# Interface edits to a nanobody against the 17.2 kDa protein of the RecA 5' region

Target, 17.2 kDa protein 1 in the RecA 5' region of Betaproteobacteria: MLQNISKKFIDQNFLLGVAESCTGGLLAKKITDESGSSSWFDCGFVTYSNESKIRMLGVNIESIEEFGAVSREVAQEMAIGVQKNSRAIFSISITGIAGPNGGSLEKPVGTVHVCFAFKENVLKDYKLELSGERSSIREQTVSFIIEELDKLTFSDQI

Starting nanobody (VHH): QVQLVESGGGSVQAGGSLRLSCAASGRTSDIKRMAWFRQAPGKERENVAVIIIKYNAMYYAESVKGRFTISRDNAKNTVYLQMNSLKPEDTAVYYCAADTSSSYPYTDESEWAYWGQGTQVTVSS

In silico complex, binder last:
Amino acid sequence: MLQNISKKFIDQNFLLGVAESCTGGLLAKKITDESGSSSWFDCGFVTYSNESKIRMLGVNIESIEEFGAVSREVAQEMAIGVQKNSRAIFSISITGIAGPNGGSLEKPVGTVHVCFAFKENVLKDYKLELSGERSSIREQTVSFIIEELDKLTFSDQI
Amino acid sequence: QVQLVESGGGSVQAGGSLRLSCAASGRTSDIKRMAWFRQAPGKERENVAVIIIKYNAMYYAESVKGRFTISRDNAKNTVYLQMNSLKPEDTAVYYCAADTSSSYPYTDESEWAYWGQGTQVTVSS
Repeated sequence: MLQNISKKFIDQNFLLGVAESCTGGLLAKKITDESGSSSWFDCGFVTYSNESKIRMLGVNIESIEEFGAVSREVAQEMAIGVQKNSRAIFSISITGIAGPNGGSLEKPVGTVHVCFAFKENVLKDYKLELSGERSSIREQTVSFIIEELDKLTFSDQI
Repeated sequence: QVQLVESGGGSVQAGGSLRLSCAASGRTSDIKRMAWFRQAPGKERENVAVIIIKYNAMYYAESVKGRFTISRDNAKNTVYLQMNSLKPEDTAVYYCAADTSSSYPYTDESEWAYWGQGTQVTVSS
């Protein structure tokens, strides 16, 4: 999967950037597992706290206050913020509740928002409702993202 | 072979809510993804929402984000579409779809093998 993904980005001369909260850098690690990733991967932001989302990615504090950090709105702002603060033209953001604590009835443990953005516009966003332990929730999130990237063609993304 | 039966359609005033159901039967263990599509008069069938079963991952068309929620009951092999804040432009026949592949793009109706017969939703102003 990673070889196919890297080829798509390299062939278009596109750079990828990521923003991670609950996955703690696991997506960036997965992307960089193979040598040569610097030809298509620009950077990863690990914005674990709400303040880091604001300071590093320009996430609007009102969005965090109104929708929470684990929300479609914050995920979108994180993804756009990656592109504004890097050379990436394609970005992926993750914000979620890996547990064991932090869940609520409305946003239980395993709630994860993922956003894909291209050329400073939201391309796709997803809400995941995952089950399992903390490490499993984090790994499933990354696996989902890699599988979705593997399916994408840039001619079909608009 | 998979069979899909929609229910819950009807007429409602603008601003109202409806909940659609889609019951799957047959070889349901092979289903990897389910979706709602809709077709308004004179328009092409369009994707409304998708659920990817492996990750319980949900995608929504821009026109319904924040208003519609797709969900699934694994025990009953049933997918739901909760439709809130309904608008006259939501008037359409709503179709349930399912597929046993990971084919992409899942927003294209040609990538879905199984379809229900549809249920009418009418939103009056």

The site comprises a target strand, K124 to L130, a helix face bearing Q140, S143, F144, E147, E148 and K151, and the helical residues R72 and Q76. In the starting design, the binder's CDR2 runs along the strand and reaches the helix, where binder K54 forms a salt bridge with target E147. CDR3 lies near target Y126 and K151, and framework K65 pairs with target D125.

All structures and binding outcomes here are computed predictions, not measurements. Numbering is sequential along each chain and follows no antibody scheme. Each variant is made by editing the best binder so far, the incumbent, and is compared with it.

## Y55L and Y59F

In our computational screen, Y55L with Y59F is predicted to weaken binding greatly. Binder Y55 rests against target L130, Q140, S143, F144 and E147 and hydrogen bonds to E147, while binder Y59 lies against target K124 and Y126. The variant cannot be placed reliably. Leucine lacks tyrosine's reach and hydroxyl, a plausible cause, though the two edits are not separated.

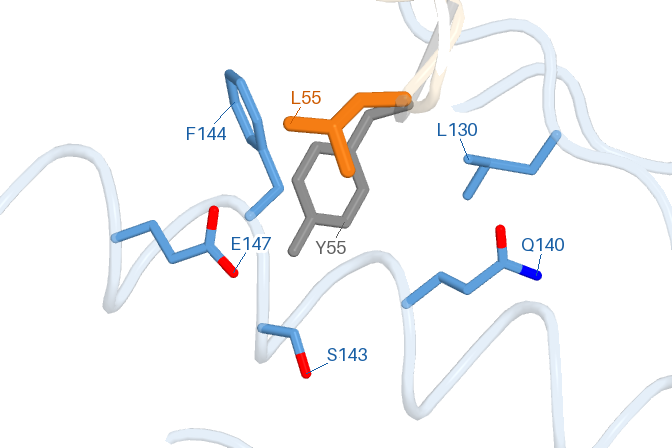
Y55L laid onto the incumbent's pose, with the old side chain in gray, the new one in orange and target L130, Q140, S143, F144 and E147 in blue. These views use one predicted model apiece and draw its polar contacts as dashes; the text counts only contacts that most of the models share.

## Y55V and Y104S

According to the structural model, Y55V with Y104S sharply decreases binding. No dependable pose emerges. Valine is probably too short to span strand and helix as binder Y55 does, and serine removes the ring that binder Y104 sets against target K151 and L152.

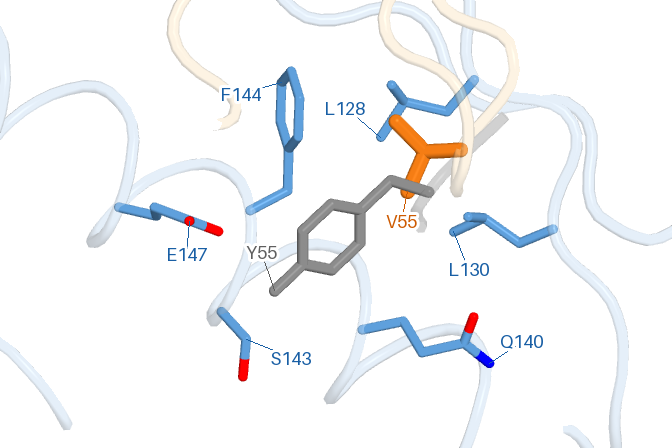
Y55V with target L128, L130, Q140, S143, F144 and E147.

## N56K and A57D

The predicted affinity of the N56K, A57D variant comes out far behind the incumbent's. Binder N56 pairs backbone to backbone with target E129, and binder A57 sits against target L128 and F144. Lysine could in principle complement E129, but burying aspartate against hydrophobic side chains is likely to be costly. The variant's pose is too uncertain to confirm this.

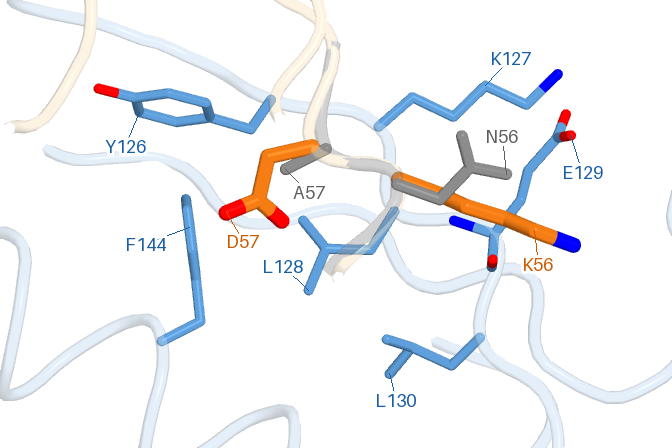
A57D and N56K laid onto the incumbent's pose, with target Y126 to L130 and F144.

## A57I and Y106F

A57I with Y106F is predicted to weaken binding severely. The model finds no reliable arrangement for this complex. Isoleucine may crowd target L128 and F144 despite matching their chemistry, and phenylalanine lacks the hydroxyl with which binder Y106 can hydrogen bond to target Y126 and E148.

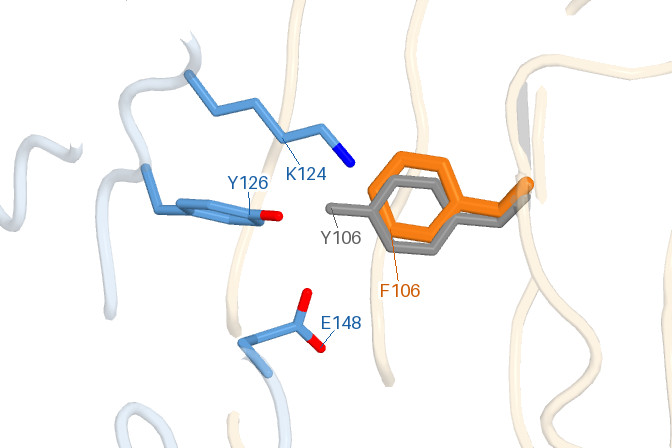
Y106F laid onto the incumbent's pose, with target K124, Y126 and E148.

## S101T and S102D

According to the model, S101T with S102D increases binding. In CDR3, S102 only grazes target K151, whereas D102 forms a salt bridge with it. That attraction appears to outweigh the like charges of target E147 and E148 nearby. Binder position 101 has no steady target contact with either side chain, so the bridge is the likelier explanation, although neither edit is tested alone. Both are carried forward in the new incumbent.

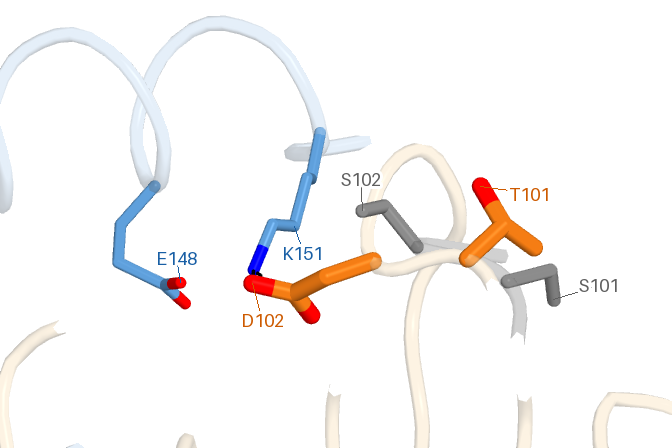
S102D and S101T with target E148 and K151.

## Y55N and Y106D

The computed affinity of the Y55N, Y106D variant falls far below the incumbent's. Its pose is unresolved. Asparagine can hydrogen bond but offers little of the surface that binder Y55 presents to the helix. Aspartate at binder position 106 removes the ring lying against target Y126 and may be repelled by target E148.

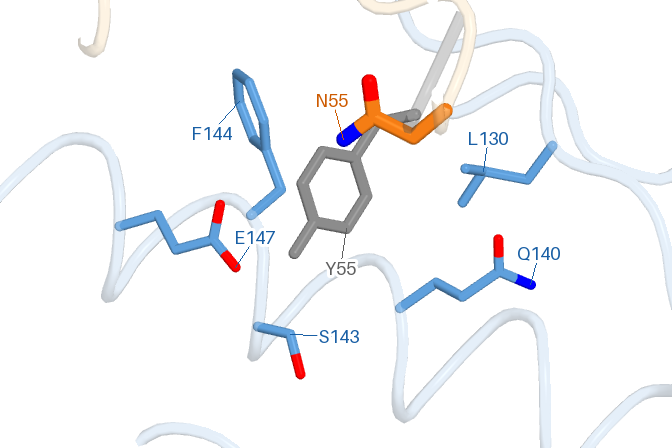
Y55N laid onto the incumbent's pose, with target L130, Q140, S143, F144 and E147.

## Y104R and P105L

In the screen, Y104R with P105L is predicted to weaken binding. In the incumbent, binder Y104 and P105 only brush target K151. The new R104 lies against target K151 and T153, and L105 against target D156, so the added contacts do not explain the decline. Losing proline's restraint on the CDR3 backbone is one possibility.

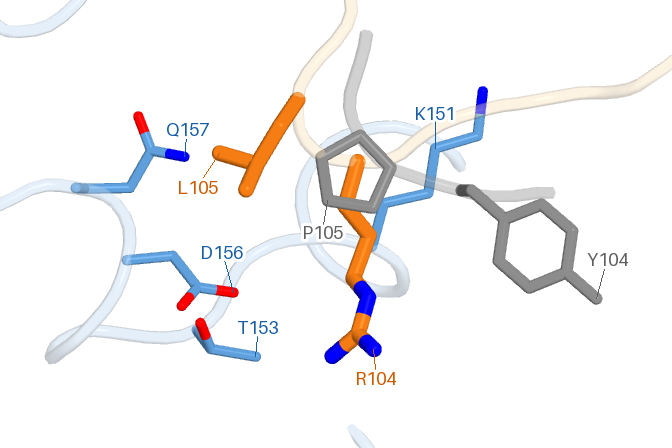
Y104R and P105L with target K151, T153, D156 and Q157.

## M58I and P105V

The model indicates that M58I with P105V greatly decreases binding. Binder M58 pairs with the backbone of target K127 and lays its side chain across K127 and E129. I58 keeps the backbone bond and the E129 contact but loses the packing against K127, perhaps because it is shorter and branched. V105 has no steady target contact. Binder Y104 gains contacts with target K124 and L152, including a backbone hydrogen bond to K124, while binder Y59 loses its contact with K124.

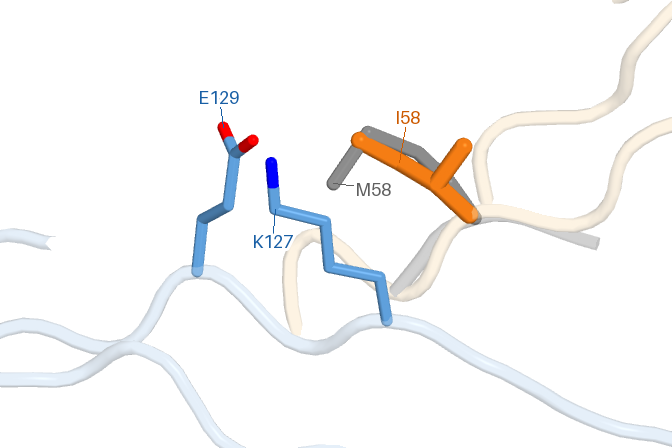
M58I with target K127 and E129.

## M58I and P105L

The predicted affinity of the M58I, P105L variant comes out far behind the incumbent's. Binder I58 retains only the backbone bond to target K127, and L105 makes no lasting contact. Binder Y104 again gains contacts with target K124 and L152, evidently without compensating. Reduced packing on the strand fits both M58I variants, but both also replace P105, so the cause remains open.

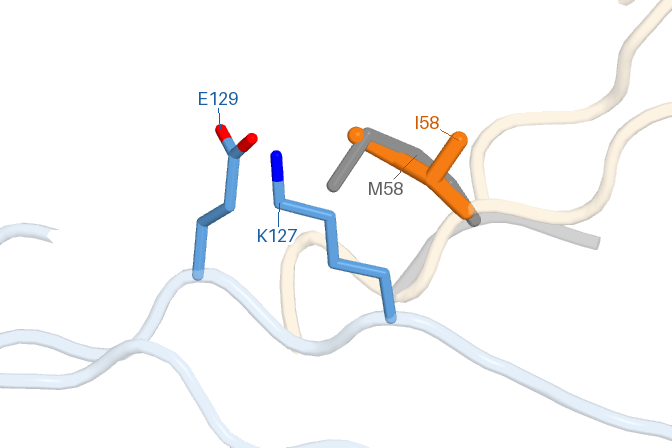
M58I beside target K127 and E129.

## Y55G and D102N

Y55G with D102N is predicted to weaken binding greatly. No trustworthy pose results. Glycine removes the entire side chain that binder Y55 sets between strand and helix, and asparagine removes the charge that binder D102 offers target K151. Either loss could contribute.

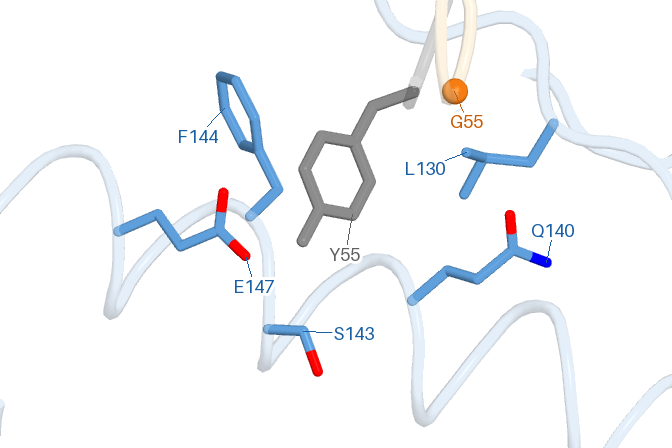
Y55G laid onto the incumbent's pose, with target L130, Q140, S143, F144 and E147.

## Y55Q and T107E

According to the model, Y55Q with T107E strongly decreases binding. Of the tyrosine's partners, binder Q55 keeps only target F144. Binder E107 turns a glancing contact with target K124 into a salt bridge, but the pose shifts, and hydrogen bonds from binder N56 to the target E129 backbone and from binder Y106 to target Y126 are lost. A new charge pair apparently cannot offset these losses.

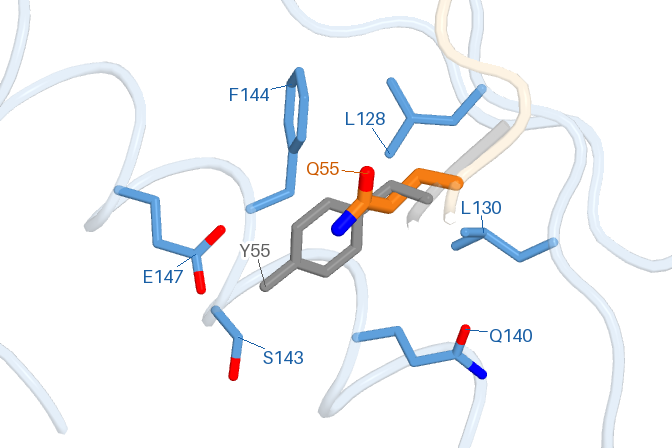
Y55Q with target L128, L130, Q140, S143, F144 and E147.

## Y55K and P105R

The modelled affinity of the Y55K, P105R variant trails the incumbent's by a wide margin. The binder has no reliable placement. Lysine might pair with target E147, but it lacks the flat ring of binder Y55. Arginine at binder position 105 removes the proline and may bring positive charge close to target K151.

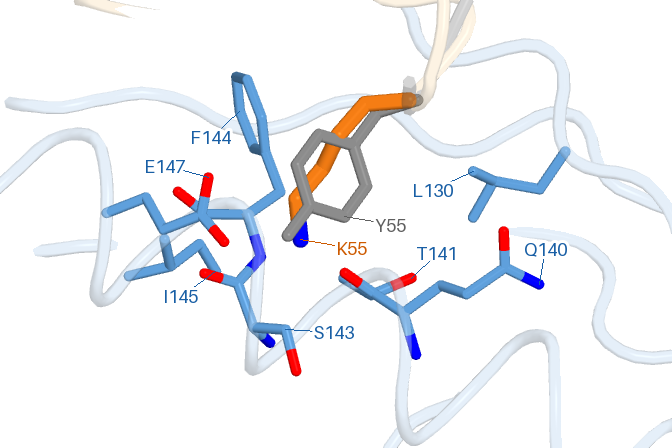
Y55K laid onto the incumbent's pose, with target residues including L130, Q140, F144 and E147.

## Y59N and Y104R

In the screen, Y59N with Y104R is predicted to strengthen binding. Binder N59 gives up the tyrosine's contact with target K124, stays against Y126 and adds a hydrogen bond to the D125 backbone. A small amide plausibly suits this strand edge, extending the bonding that CDR2 already makes along it. Binder R104, like Y104, only grazes target K151. The contacts point to Y59N, but a contribution from Y104R cannot be excluded. Both edits join S101T and S102D in the new incumbent.

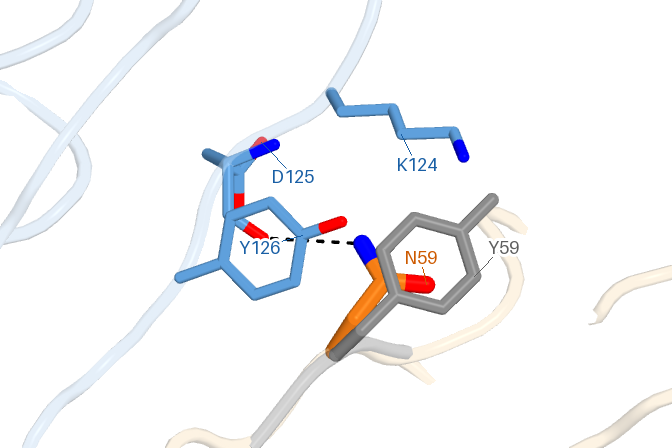
Y59N with target K124, D125 and Y126.

## M58L and Y106K

The model indicates that M58L with Y106K decreases binding. Binder L58 keeps the backbone bond to target K127 but loses methionine's packing against K127 and E129. Binder Y106 lies against target K124 and Y126 and hydrogen bonds to Y126, whereas K106 has no steady partner. The bridge from binder D102 to target K151 also disappears, as does its proximity to target E148. New contacts, binder I52 against target Y126 and a salt bridge from binder E62 to target R72, seem insufficient to compensate.

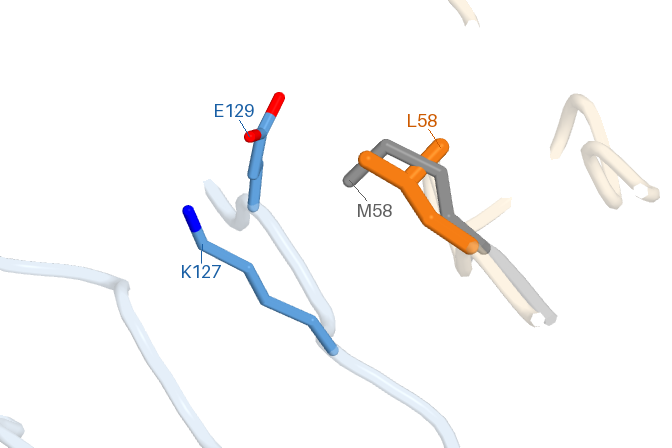
M58L with target K127 and E129.

## S103D and Y106R

The predicted affinity of the S103D, Y106R variant comes out far behind the incumbent's. Binder S103 lightly touches target K151, but D103 forms no bridge to it and sits near the like charge of target E147. Binder R106 loses the tyrosine's contacts with target K124 and Y126. New repulsion and lost packing probably both count, even though binder D102 is no longer close to target E148.

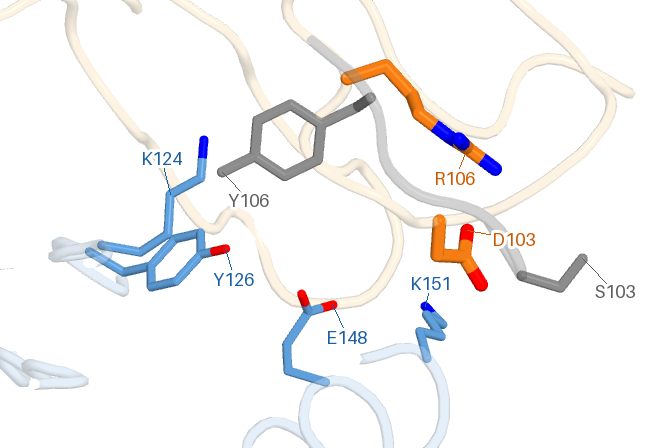
Y106R and S103D with target K124, Y126, E148 and K151.

## A57L and P105E

A57L with P105E is predicted to weaken binding severely. The model settles on no dependable pose. Leucine, like isoleucine, may be too large for the space binder A57 occupies against target L128 and F144. Glutamate could attract target K151, but it also replaces the CDR3 proline.

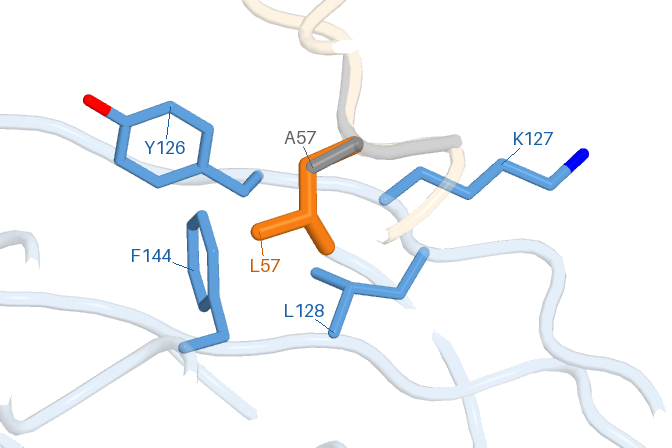
A57L laid onto the incumbent's pose, with target Y126, K127, L128 and F144.

## Final design: Y59N, S101T, S102D and Y104R

The best design carries these four edits. It has a confidently modelled interface and is predicted to bind far better than the starting nanobody.

Final sequence: QVQLVESGGGSVQAGGSLRLSCAASGRTSDIKRMAWFRQAPGKERENVAVIIIKYNAMNYAESVKGRFTISRDNAKNTVYLQMNSLKPEDTAVYYCAADTTDSRPYTDESEWAYWGQGTQVTVSS

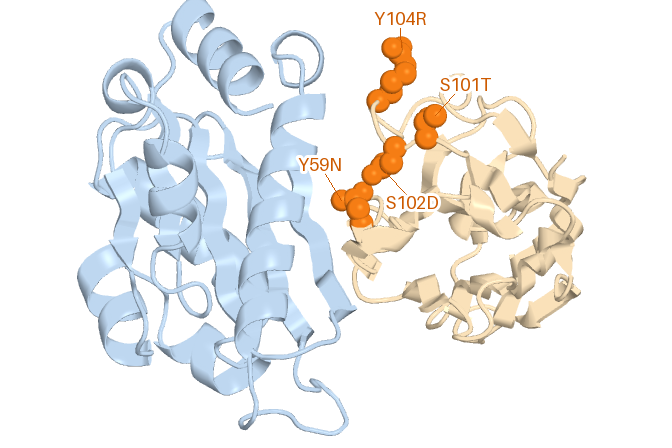
The whole final complex, with the target in pale blue, the binder in pale orange and the side chains changed by Y59N, S101T, S102D and Y104R as orange spheres.

The predictions favor a binder whose CDR2 follows the target strand, with backbone bonds from N56 and M58 to target E129 and K127, and a small amide at position 59 to reach the target D125 backbone. They favor tyrosine at binder position 55, spanning target L130 and the helix around F144, with binder K54 alongside to pair with target E147. Binder position 57 appears to need a very small side chain, and position 58 a long, flexible, unbranched one. In CDR3, the preferred design sets aspartate at 102 against target K151 and tyrosine at 106 against target Y126.

The predictions disfavor aliphatic, polar or charged replacements for binder Y55, as well as glycine. They also disfavor bulk or charge at 57, branching at 58, loss of P105 or Y106, and an acid at 103 beside target E147. Because every edit is made in a pair, these preferences are inferences. Together they suggest that a new polar contact helps most when the existing packing on strand and helix is preserved.